# A helical minibinder against Acinetobacter RuvX

The binder covers a largely polar surface of the Holliday junction resolvase RuvX from Acinetobacter. Loops rich in serine and threonine lie beside helices and strands that carry charges of both signs, with a few nonpolar side chains among them.

Target sequence: MKVIGFRSGSKSIRFAILEKNGENISLINSDKENELKIPITIKSEEDQIDWVYCEIERILRQNSNTDKIVVKMAEFTRSDTKVKRLISYFDAVILLNAKKANKEVTTKLYSQIGIKRMDVKEKSEAICGKTKQKWDEQIADAIYVAYSEF

Starting binder, 69 residues: QEFEQILQELVQQLDAEDRQQLQQMAQQFQQQGEDALDDFLILAADVADSNGVDSDEIKRAAYRFVRQQ

In silico complex, binder last:
Amino acid sequence: MKVIGFRSGSKSIRFAILEKNGENISLINSDKENELKIPITIKSEEDQIDWVYCEIERILRQNSNTDKIVVKMAEFTRSDTKVKRLISYFDAVILLNAKKANKEVTTKLYSQIGIKRMDVKEKSEAICGKTKQKWDEQIADAIYVAYSEF
Amino acid sequence: QEFEQILQELVQQLDAEDRQQLQQMAQQFQQQGEDALDDFLILAADVADSNGVDSDEIKRAAYRFVRQQ
């Protein structure tokens, strides 16, 4: 079974591609691309959304044998910030791409995957090791949310 | 207090827009405590990661701040 986990930020989207073969779960992109960084020259939200759409489409096309897509979404809060709005926009783009690719897709909060924010980096590292190109909390979120589907 | 020291070290590494946003949210968090914790953590992680800065120290400081309230 192959699962892609996504974690959107306001300026980039992190992703992790996990595959289970028998009892082994491996991170396919451990030493490969794991961040879709929005070019600084793309200023408008509509152009950022379009760029993200095209990049997510590329990732899904390059991994067409994926069984499930899962998005770690931001926790529900009372404030409406530009950062949270952009994260929600990019999450919606991921959901749309999964729909168009006929992939099963879901969204999850930390509580739904049974982990606390402060523990996610340690737990993801224990499962998959540190990634080579980008390693941060958002990468760890993408790993753990994908792991939660096995 | 430890939180404010760690916050100031972080914000000096951010661009001006991200610095302003985080400082404003930090003021709200210090006034509202746990009620604003997730808002602070979401913003802090996002702006730190966007600037190539590790957010672990400020996140731990925020959790300690809430526990002391």
């Amino acid at each position: 079974m192959k699962v892609i986990g996504f974690r959107s930020g306001s300026k980039s989207i992190r992703f992790a591609i996990l595959e289970k073969n028998g009892e082994n779960i491996s991170l396919i992109n451990s030493d490969k691309e794991n961040e879709l960084k929005i070019p600084i020259t793309i200023k408008s939200e509509e152009d950022q959304i379009d760029w993200v759409y095209c990049e997510i489409e590329r990732i899904l096309r390059q991994n067409s044998n994926t069984d499930k897509i899962v998005v770690k979404m931001a926790e529900f809060t009372r404030s409406d910030t530009k950062v949270k709005r952009l994260i929600s926009y990019f999450d919606a783009v991921i959901l749309l791409n999964a729909k168009k690719a006929n992939k099963e897709v879901t969204t999850k909060l930390y509580s739904q995957i049974g982990i606390k924010r402060m523990d996610v980096k340690e737990k993801s590292e224990a499962i998959c090791g540190k990634t080579k190109q980008k390693w941060d909390e958002q990468i760890a979120d993408a790993i753990y949310v994908a792991y939660s589907e096995f | 207090q430890e939180f404010e020291q760690i916050l100031q070290e972080l914000v000096q590494q951010l661009d001006a827009e991200d610095r302003q946003q985080l400082q404003q949210m930090a003021q709200q968090f210090q006034q509202q405590g746990e009620d604003a914790l997730d808002d602070f953590l979401i913003l802090a992680a996002d702006v730190a990661d966007s600037n190539g800065v590790d957010s672990d120290e400020i996140k731990r400081a925020a959790y300690r701040f809430v526990r002391q309230q």

All structures and binding effects described here are computed estimates that would need confirming by experiment.

In the starting design, binder helix 3 runs past the target's Ser10, Thr77, Ser79, Val83 and Arg117, while helix 4 meets the target's Met118, Lys121 and Glu137. Each variant is made from the best design so far and compared with it. Every swap is in the binder.

## Helix 3 at the Ser10 loop and Arg117

Gln13Lys + Asp46Leu is flagged as probably much looser than the starting design. Binder Gln13, in helix 1, has no steady target contact, whereas Asp46 hydrogen-bonds to the target's Ser10, including its backbone, and rests against Val83. Leucine cannot make those hydrogen bonds, which makes it the likelier culprit. However, the swaps come together, and the variant has no reliable pose to inspect.

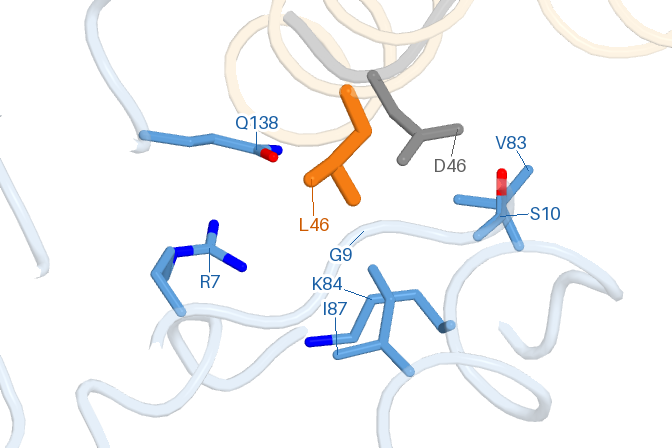
Asp46Leu near target Ser10, Val83 and Lys84, with the old side chain gray, the new one orange and target residues blue. Here and below, any dashes link polar atoms that lie close in one sampled model; a bond that most other predictions lack is treated as absent in the text.

The interface after Asp46Lys + Asp49Tyr is predicted to be far less stable, and its geometry is uncertain. Lysine reverses the charge facing the target's Ser10 and cannot accept hydrogen bonds as aspartate does. Tyrosine puts a bulky ring where binder Asp49 hydrogen-bonds to the target's Gln138 and lies close to the like-charged Asp136. Either swap could be responsible.

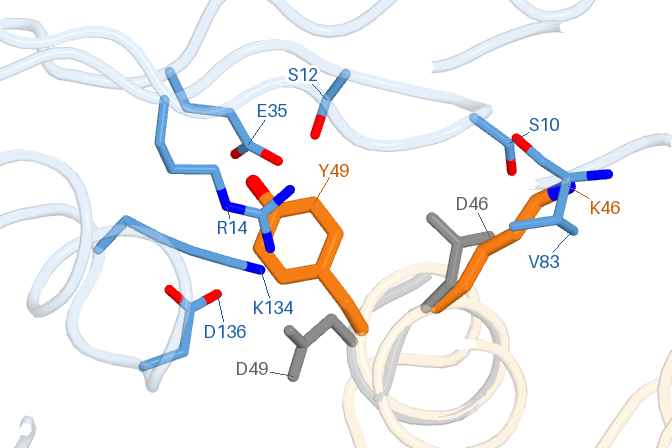
Asp46Lys + Asp49Tyr laid onto the earlier design's pose, near target Ser10, Arg14, Val83 and Asp136.

With Leu41Ile, predicted affinity decreases. Binder Leu41 lies against the target's Arg117, whose long stem offers a nonpolar surface. Isoleucine is the same size but branches nearer the backbone, so shape may matter here, although no dependable pose emerges to show how.

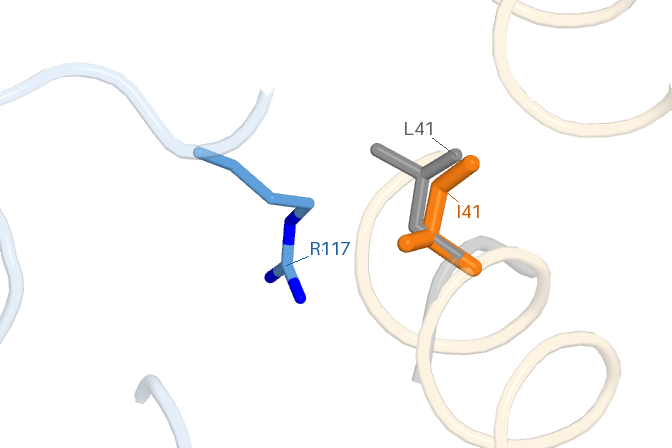
Leu41Ile beside target Arg117.

## Helix 4 against Met118

The prediction for Arg60Glu + Tyr63Arg is severely impaired binding. In helix 4, binder Tyr63 packs against the target's Met118, which Arg60 only grazes. The variant reverses one charge and replaces an aromatic ring with a charged chain, a poor partner for methionine in general. The complex no longer settles into a clear arrangement, and the effects of the two swaps cannot be separated.

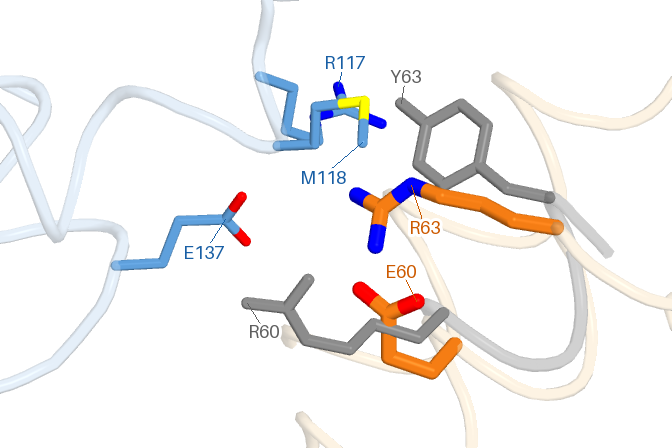
Arg60Glu + Tyr63Arg near target Arg117, Met118 and Glu137.

If the binder acquires Asp38Lys + Tyr63Phe, the complex is expected to be less stable. Phenylalanine keeps the ring that meets the target's Met118 and drops only the hydroxyl. Lysine reverses the charge of binder Asp38, which lightly touches the target's Glu75 and Thr77. With two swaps and no trustworthy pose, this does not establish that the hydroxyl is needed.

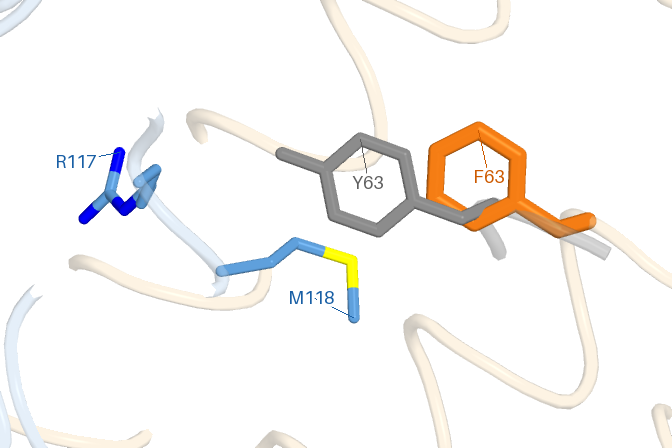
Tyr63Phe beside target Arg117 and Met118.

## Helix 3 between Glu137 and the Thr77 loop

Ala45Ser + Asp46Leu appears unfavorable to predicted binding, again without a well-defined pose. Binder Ala45 only skims the target's Glu137 and Gln138, and serine adds a small polar group there. Leucine once more removes the carboxylate that bonds to the target's Ser10. All three variants that replace Asp46 fare poorly, which suggests that it is an anchor, though none changes it alone.

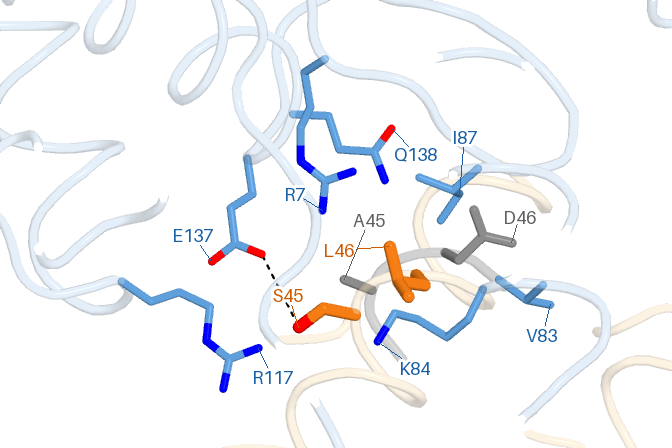
Ala45Ser + Asp46Leu near target Val83, Lys84, Glu137 and Gln138.

Asp39Gln is probably looser than the best design so far. Binder Asp39 hydrogen-bonds to the target's Thr77 and Ser79. Glutamine still touches both and bonds to Ser79, including its backbone, but loses the bond to Thr77. A short carboxylate may bridge this loop better than a longer, neutral amide. Further along, binder Asp49 trades its bond to the target's Gln138 for a salt bridge with Arg14 and nears the like-charged Glu35, so the effect may not be purely local.

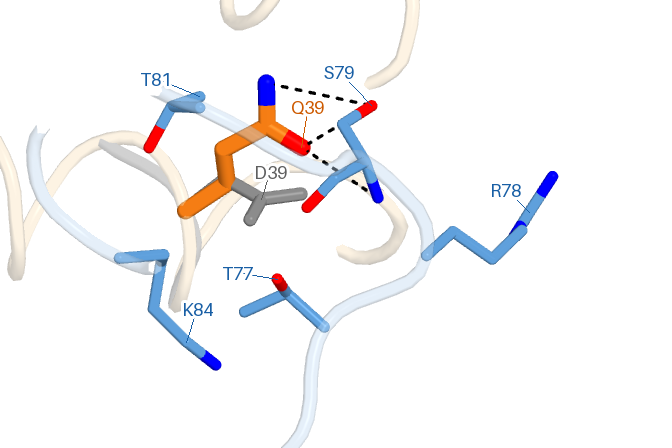
Asp39Gln at the target loop carrying Thr77, Arg78 and Ser79.

## The face around Glu137 and Asp136

The modelled interface after Glu17Lys + Lys59Gly is less stable. Binder Glu17, in helix 2, has only a glancing contact with the target's Lys82, and lysine there makes no steady contact. Glycine removes both the packing and the salt bridge between binder Lys59 and the target's Glu137, and it tends to weaken helices. Binder Ser55 gains a hydrogen bond to Glu137, but Asp56 loses its salt bridge with the target's Lys121. Position 59 is the more plausible cause, though it is not isolated.

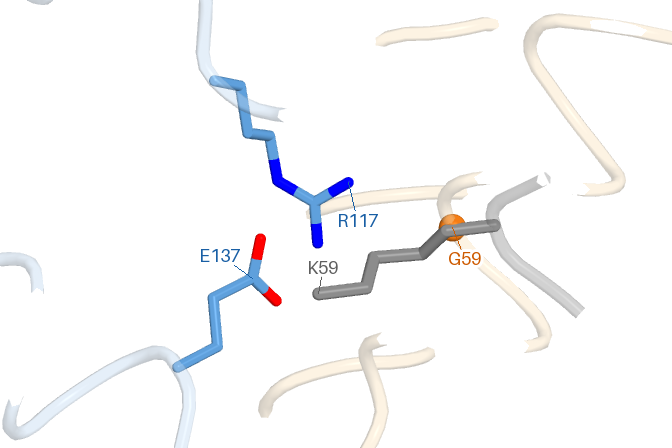
Lys59Gly near target Arg117 and Glu137.

With Ala45Ser + Lys59Met, predicted affinity increases, and both swaps are carried forward. Binder Ser45 hydrogen-bonds to the target's Glu137, which alanine hardly reached. Met59 gives up the salt bridge but packs against both Glu137 and Arg117 of the target. The pair seems to divide the work, with a hydroxyl serving the carboxylate and a flexible nonpolar chain covering the neighboring surface. Neither can be credited alone. Binder Asp49 also shifts, leaving the target's Gln138 for salt bridges with Arg14 and Lys134.

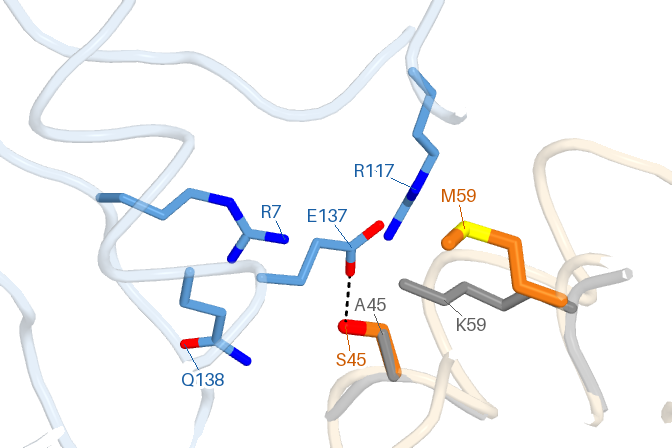
Ala45Ser + Lys59Met near target Arg117, Glu137 and Gln138.

The prediction for Asp49Ser is improved binding, and it joins the best design so far. Binder Asp49 has those two salt bridges, but it also sits near the target's acidic Glu35 and Asp136. Serine makes only light contact with the target's Arg14, Lys134, Asp136 and Gln138, and neighboring binder Ser50 stops packing against the target's Lys11. Fewer interactions thus accompany a better result. In this patch of mixed charge, repulsion and the cost of shedding water may outweigh what the salt bridges provide.

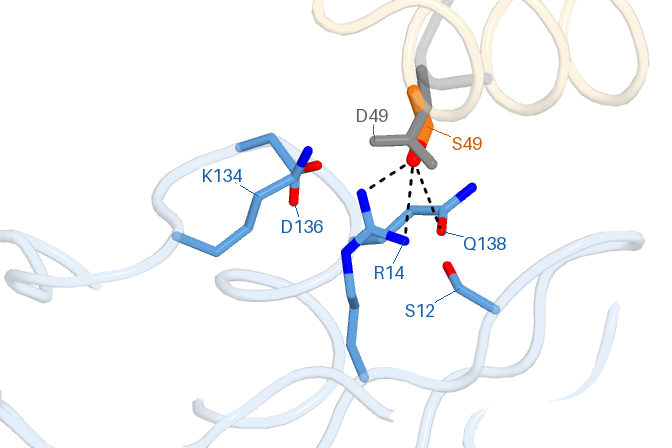
Asp49Ser among target Arg14, Lys134, Asp136 and Gln138.

## Along helix 3, from Glu75 to Gln138

If the binder acquires Ile42Glu, the complex is expected to be less stable. In the best design so far, binder Ile42 loosely contacts a pocket that includes the target's Ala74, Glu75, Val83, Lys84, Ile87 and Arg117. Glutamate forms salt bridges with the target's Arg7 and Arg117 and packs against Ala74, while binder Leu41 loses a backbone hydrogen bond to Arg117. Burying a charge in this partly nonpolar pocket may cost more than the new pairings return.

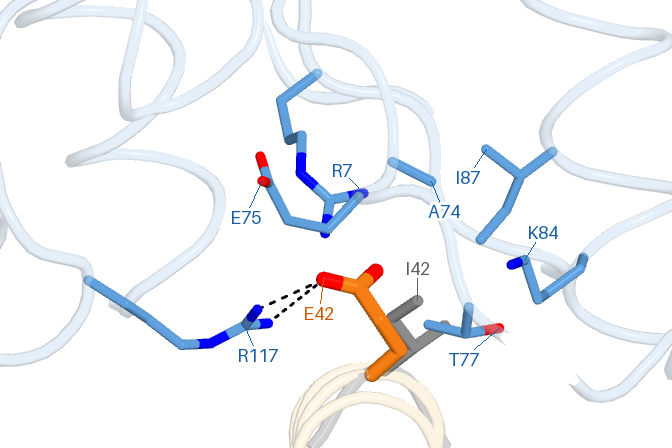
Ile42Glu among target Arg7, Ala74, Ile87 and Arg117.

Asp38Arg appears strongly unfavorable to predicted binding and leaves no reliable pose. Binder Asp38 only brushes the target's Glu75 and Thr77, and a positive charge might even seem suited to Glu75, so the contacts do not explain the loss. The result does suggest that Asp38Lys could have contributed to the earlier decline with Tyr63Phe.

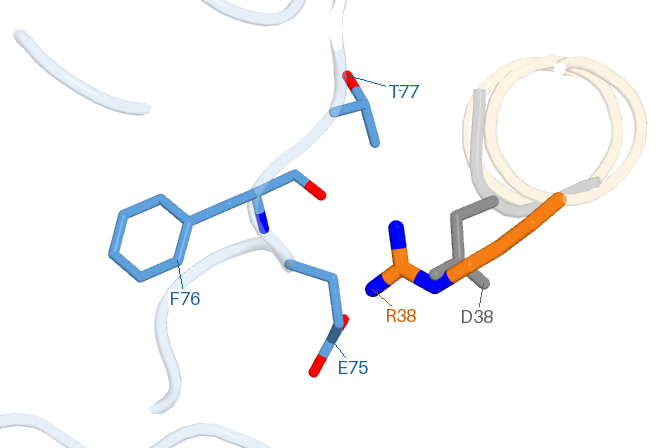
Asp38Arg laid onto the earlier design's pose, beside target Glu75, Phe76 and Thr77.

Ser45Pro is flagged as probably looser than the best design so far. Proline cannot supply the hydrogen bond from binder Ser45 to the target's Glu137, and it only grazes Arg117, Glu137 and Gln138. Binder Leu41 also stops packing against Arg117. Proline may distort helix 3, so the loss need not come from the missing hydroxyl alone.

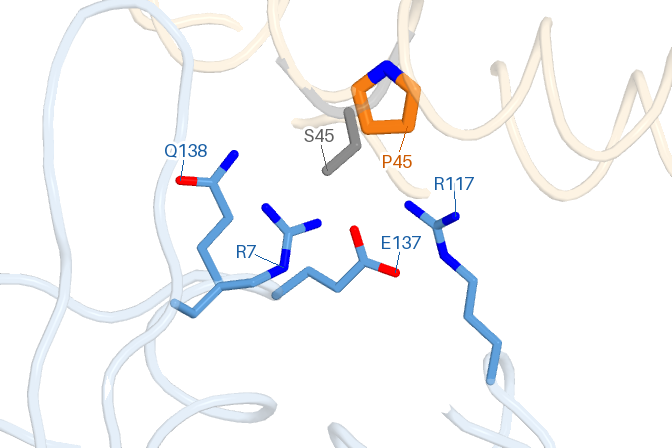
Ser45Pro near target Arg117, Glu137 and Gln138.

The interface after Gln28Arg + Ile42Glu is predicted to be less stable. In binder helix 2, arginine turns a faint contact with the target's Ser79 into a hydrogen bond. Glu42 again pairs with the target's Arg7 and Arg117. It now also bonds to the backbone of Glu75, while lying close to that residue's negative charge. The added bonds do not rescue glutamate, in keeping with a pocket that suits isoleucine better.

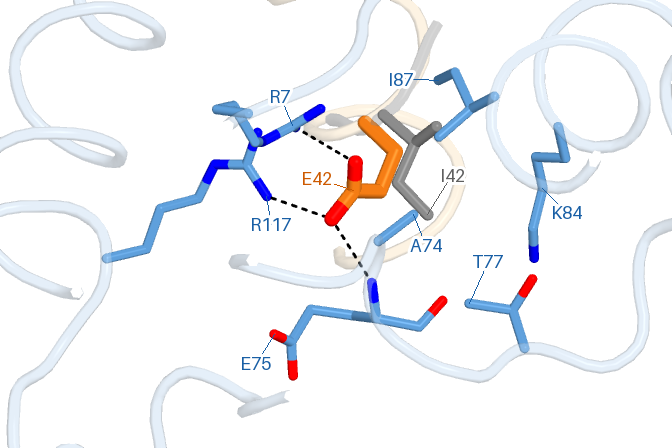
Ile42Glu near target Arg7, Ala74, Glu75 and Arg117.

With Leu43Met + Ser49Asp, predicted affinity decreases. Binder Leu43 rests on the target's Val83, and methionine extends that contact to Thr81. The restored Asp49 lies near the target's Asp136, this time without salt bridges, and binder Leu41 loses its backbone bond to Arg117. The result agrees with the earlier preference for serine at 49 and leaves the effect of methionine unresolved.

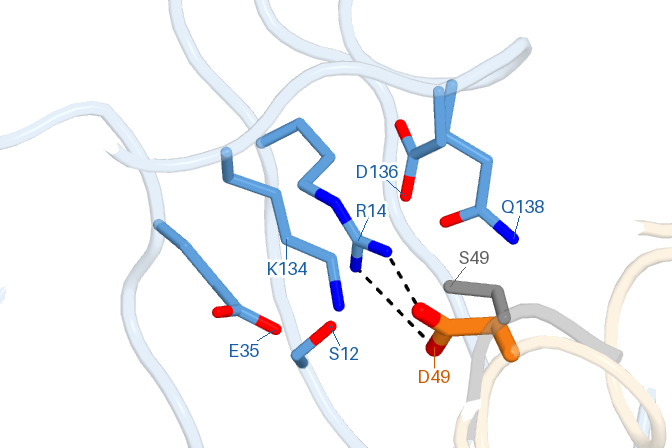
Ser49Asp near target Arg14, Glu35, Lys134 and Asp136.

## Helix 4 at position 60

The prediction for Arg60Lys is essentially unaltered binding, and the swap is not kept. In the best design so far, binder Arg60 packs against the target's Met118, while lysine keeps the charge but makes no steady contact. That particular packing therefore seems to contribute little.

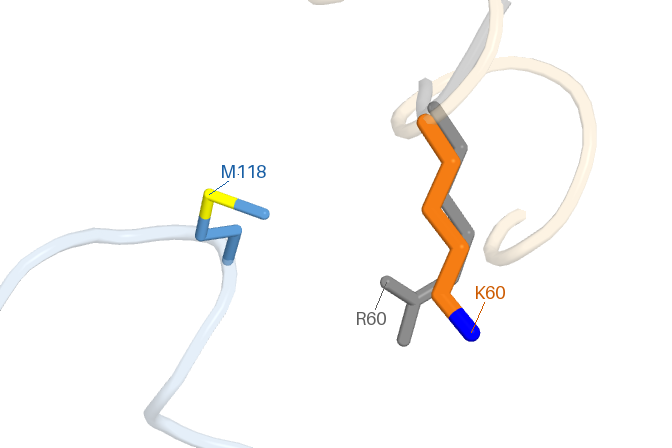
Arg60Lys beside target Met118.

## What the RuvX surface favors

The best design overall carries Ala45Ser + Asp49Ser + Lys59Met. It is predicted to bind far better than the start, with a confidently modelled interface.

Final binder: QEFEQILQELVQQLDAEDRQQLQQMAQQFQQQGEDALDDFLILASDVASSNGVDSDEIMRAAYRFVRQQ

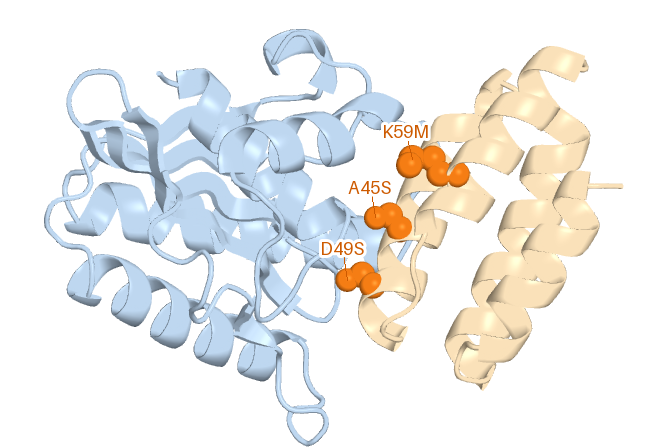
The whole final complex, with the target pale blue, the binder pale orange and side chains that differ from the start as orange spheres.

The predictions favor short carboxylates against the target's hydroxyl-bearing loops: binder Asp39 at Thr77 and Ser79, and probably Asp46 at Ser10. Binder Asp18 forms a salt bridge with the target's Lys11, as Asp54 and Asp56 do with Lys121, though none of these three is varied.

Nonpolar contact comes from binder Leu41 on the target's Arg117, Leu43 on Val83, Tyr63 on Met118, and Met59, which in the final model lies against Arg117 and Met118. Alongside Met59, the predictions favor a small hydrogen-bond donor at binder position 45, facing the target's Glu137. They also favor a small neutral residue at 49, while position 60 accepts either arginine or lysine.

They argue against an acid at binder positions 42 or 49, a basic residue at 38, isoleucine at 41, proline at 45 and, less certainly, glycine at 59. On this surface, a new salt bridge is best judged together with the like charges and nonpolar groups around it.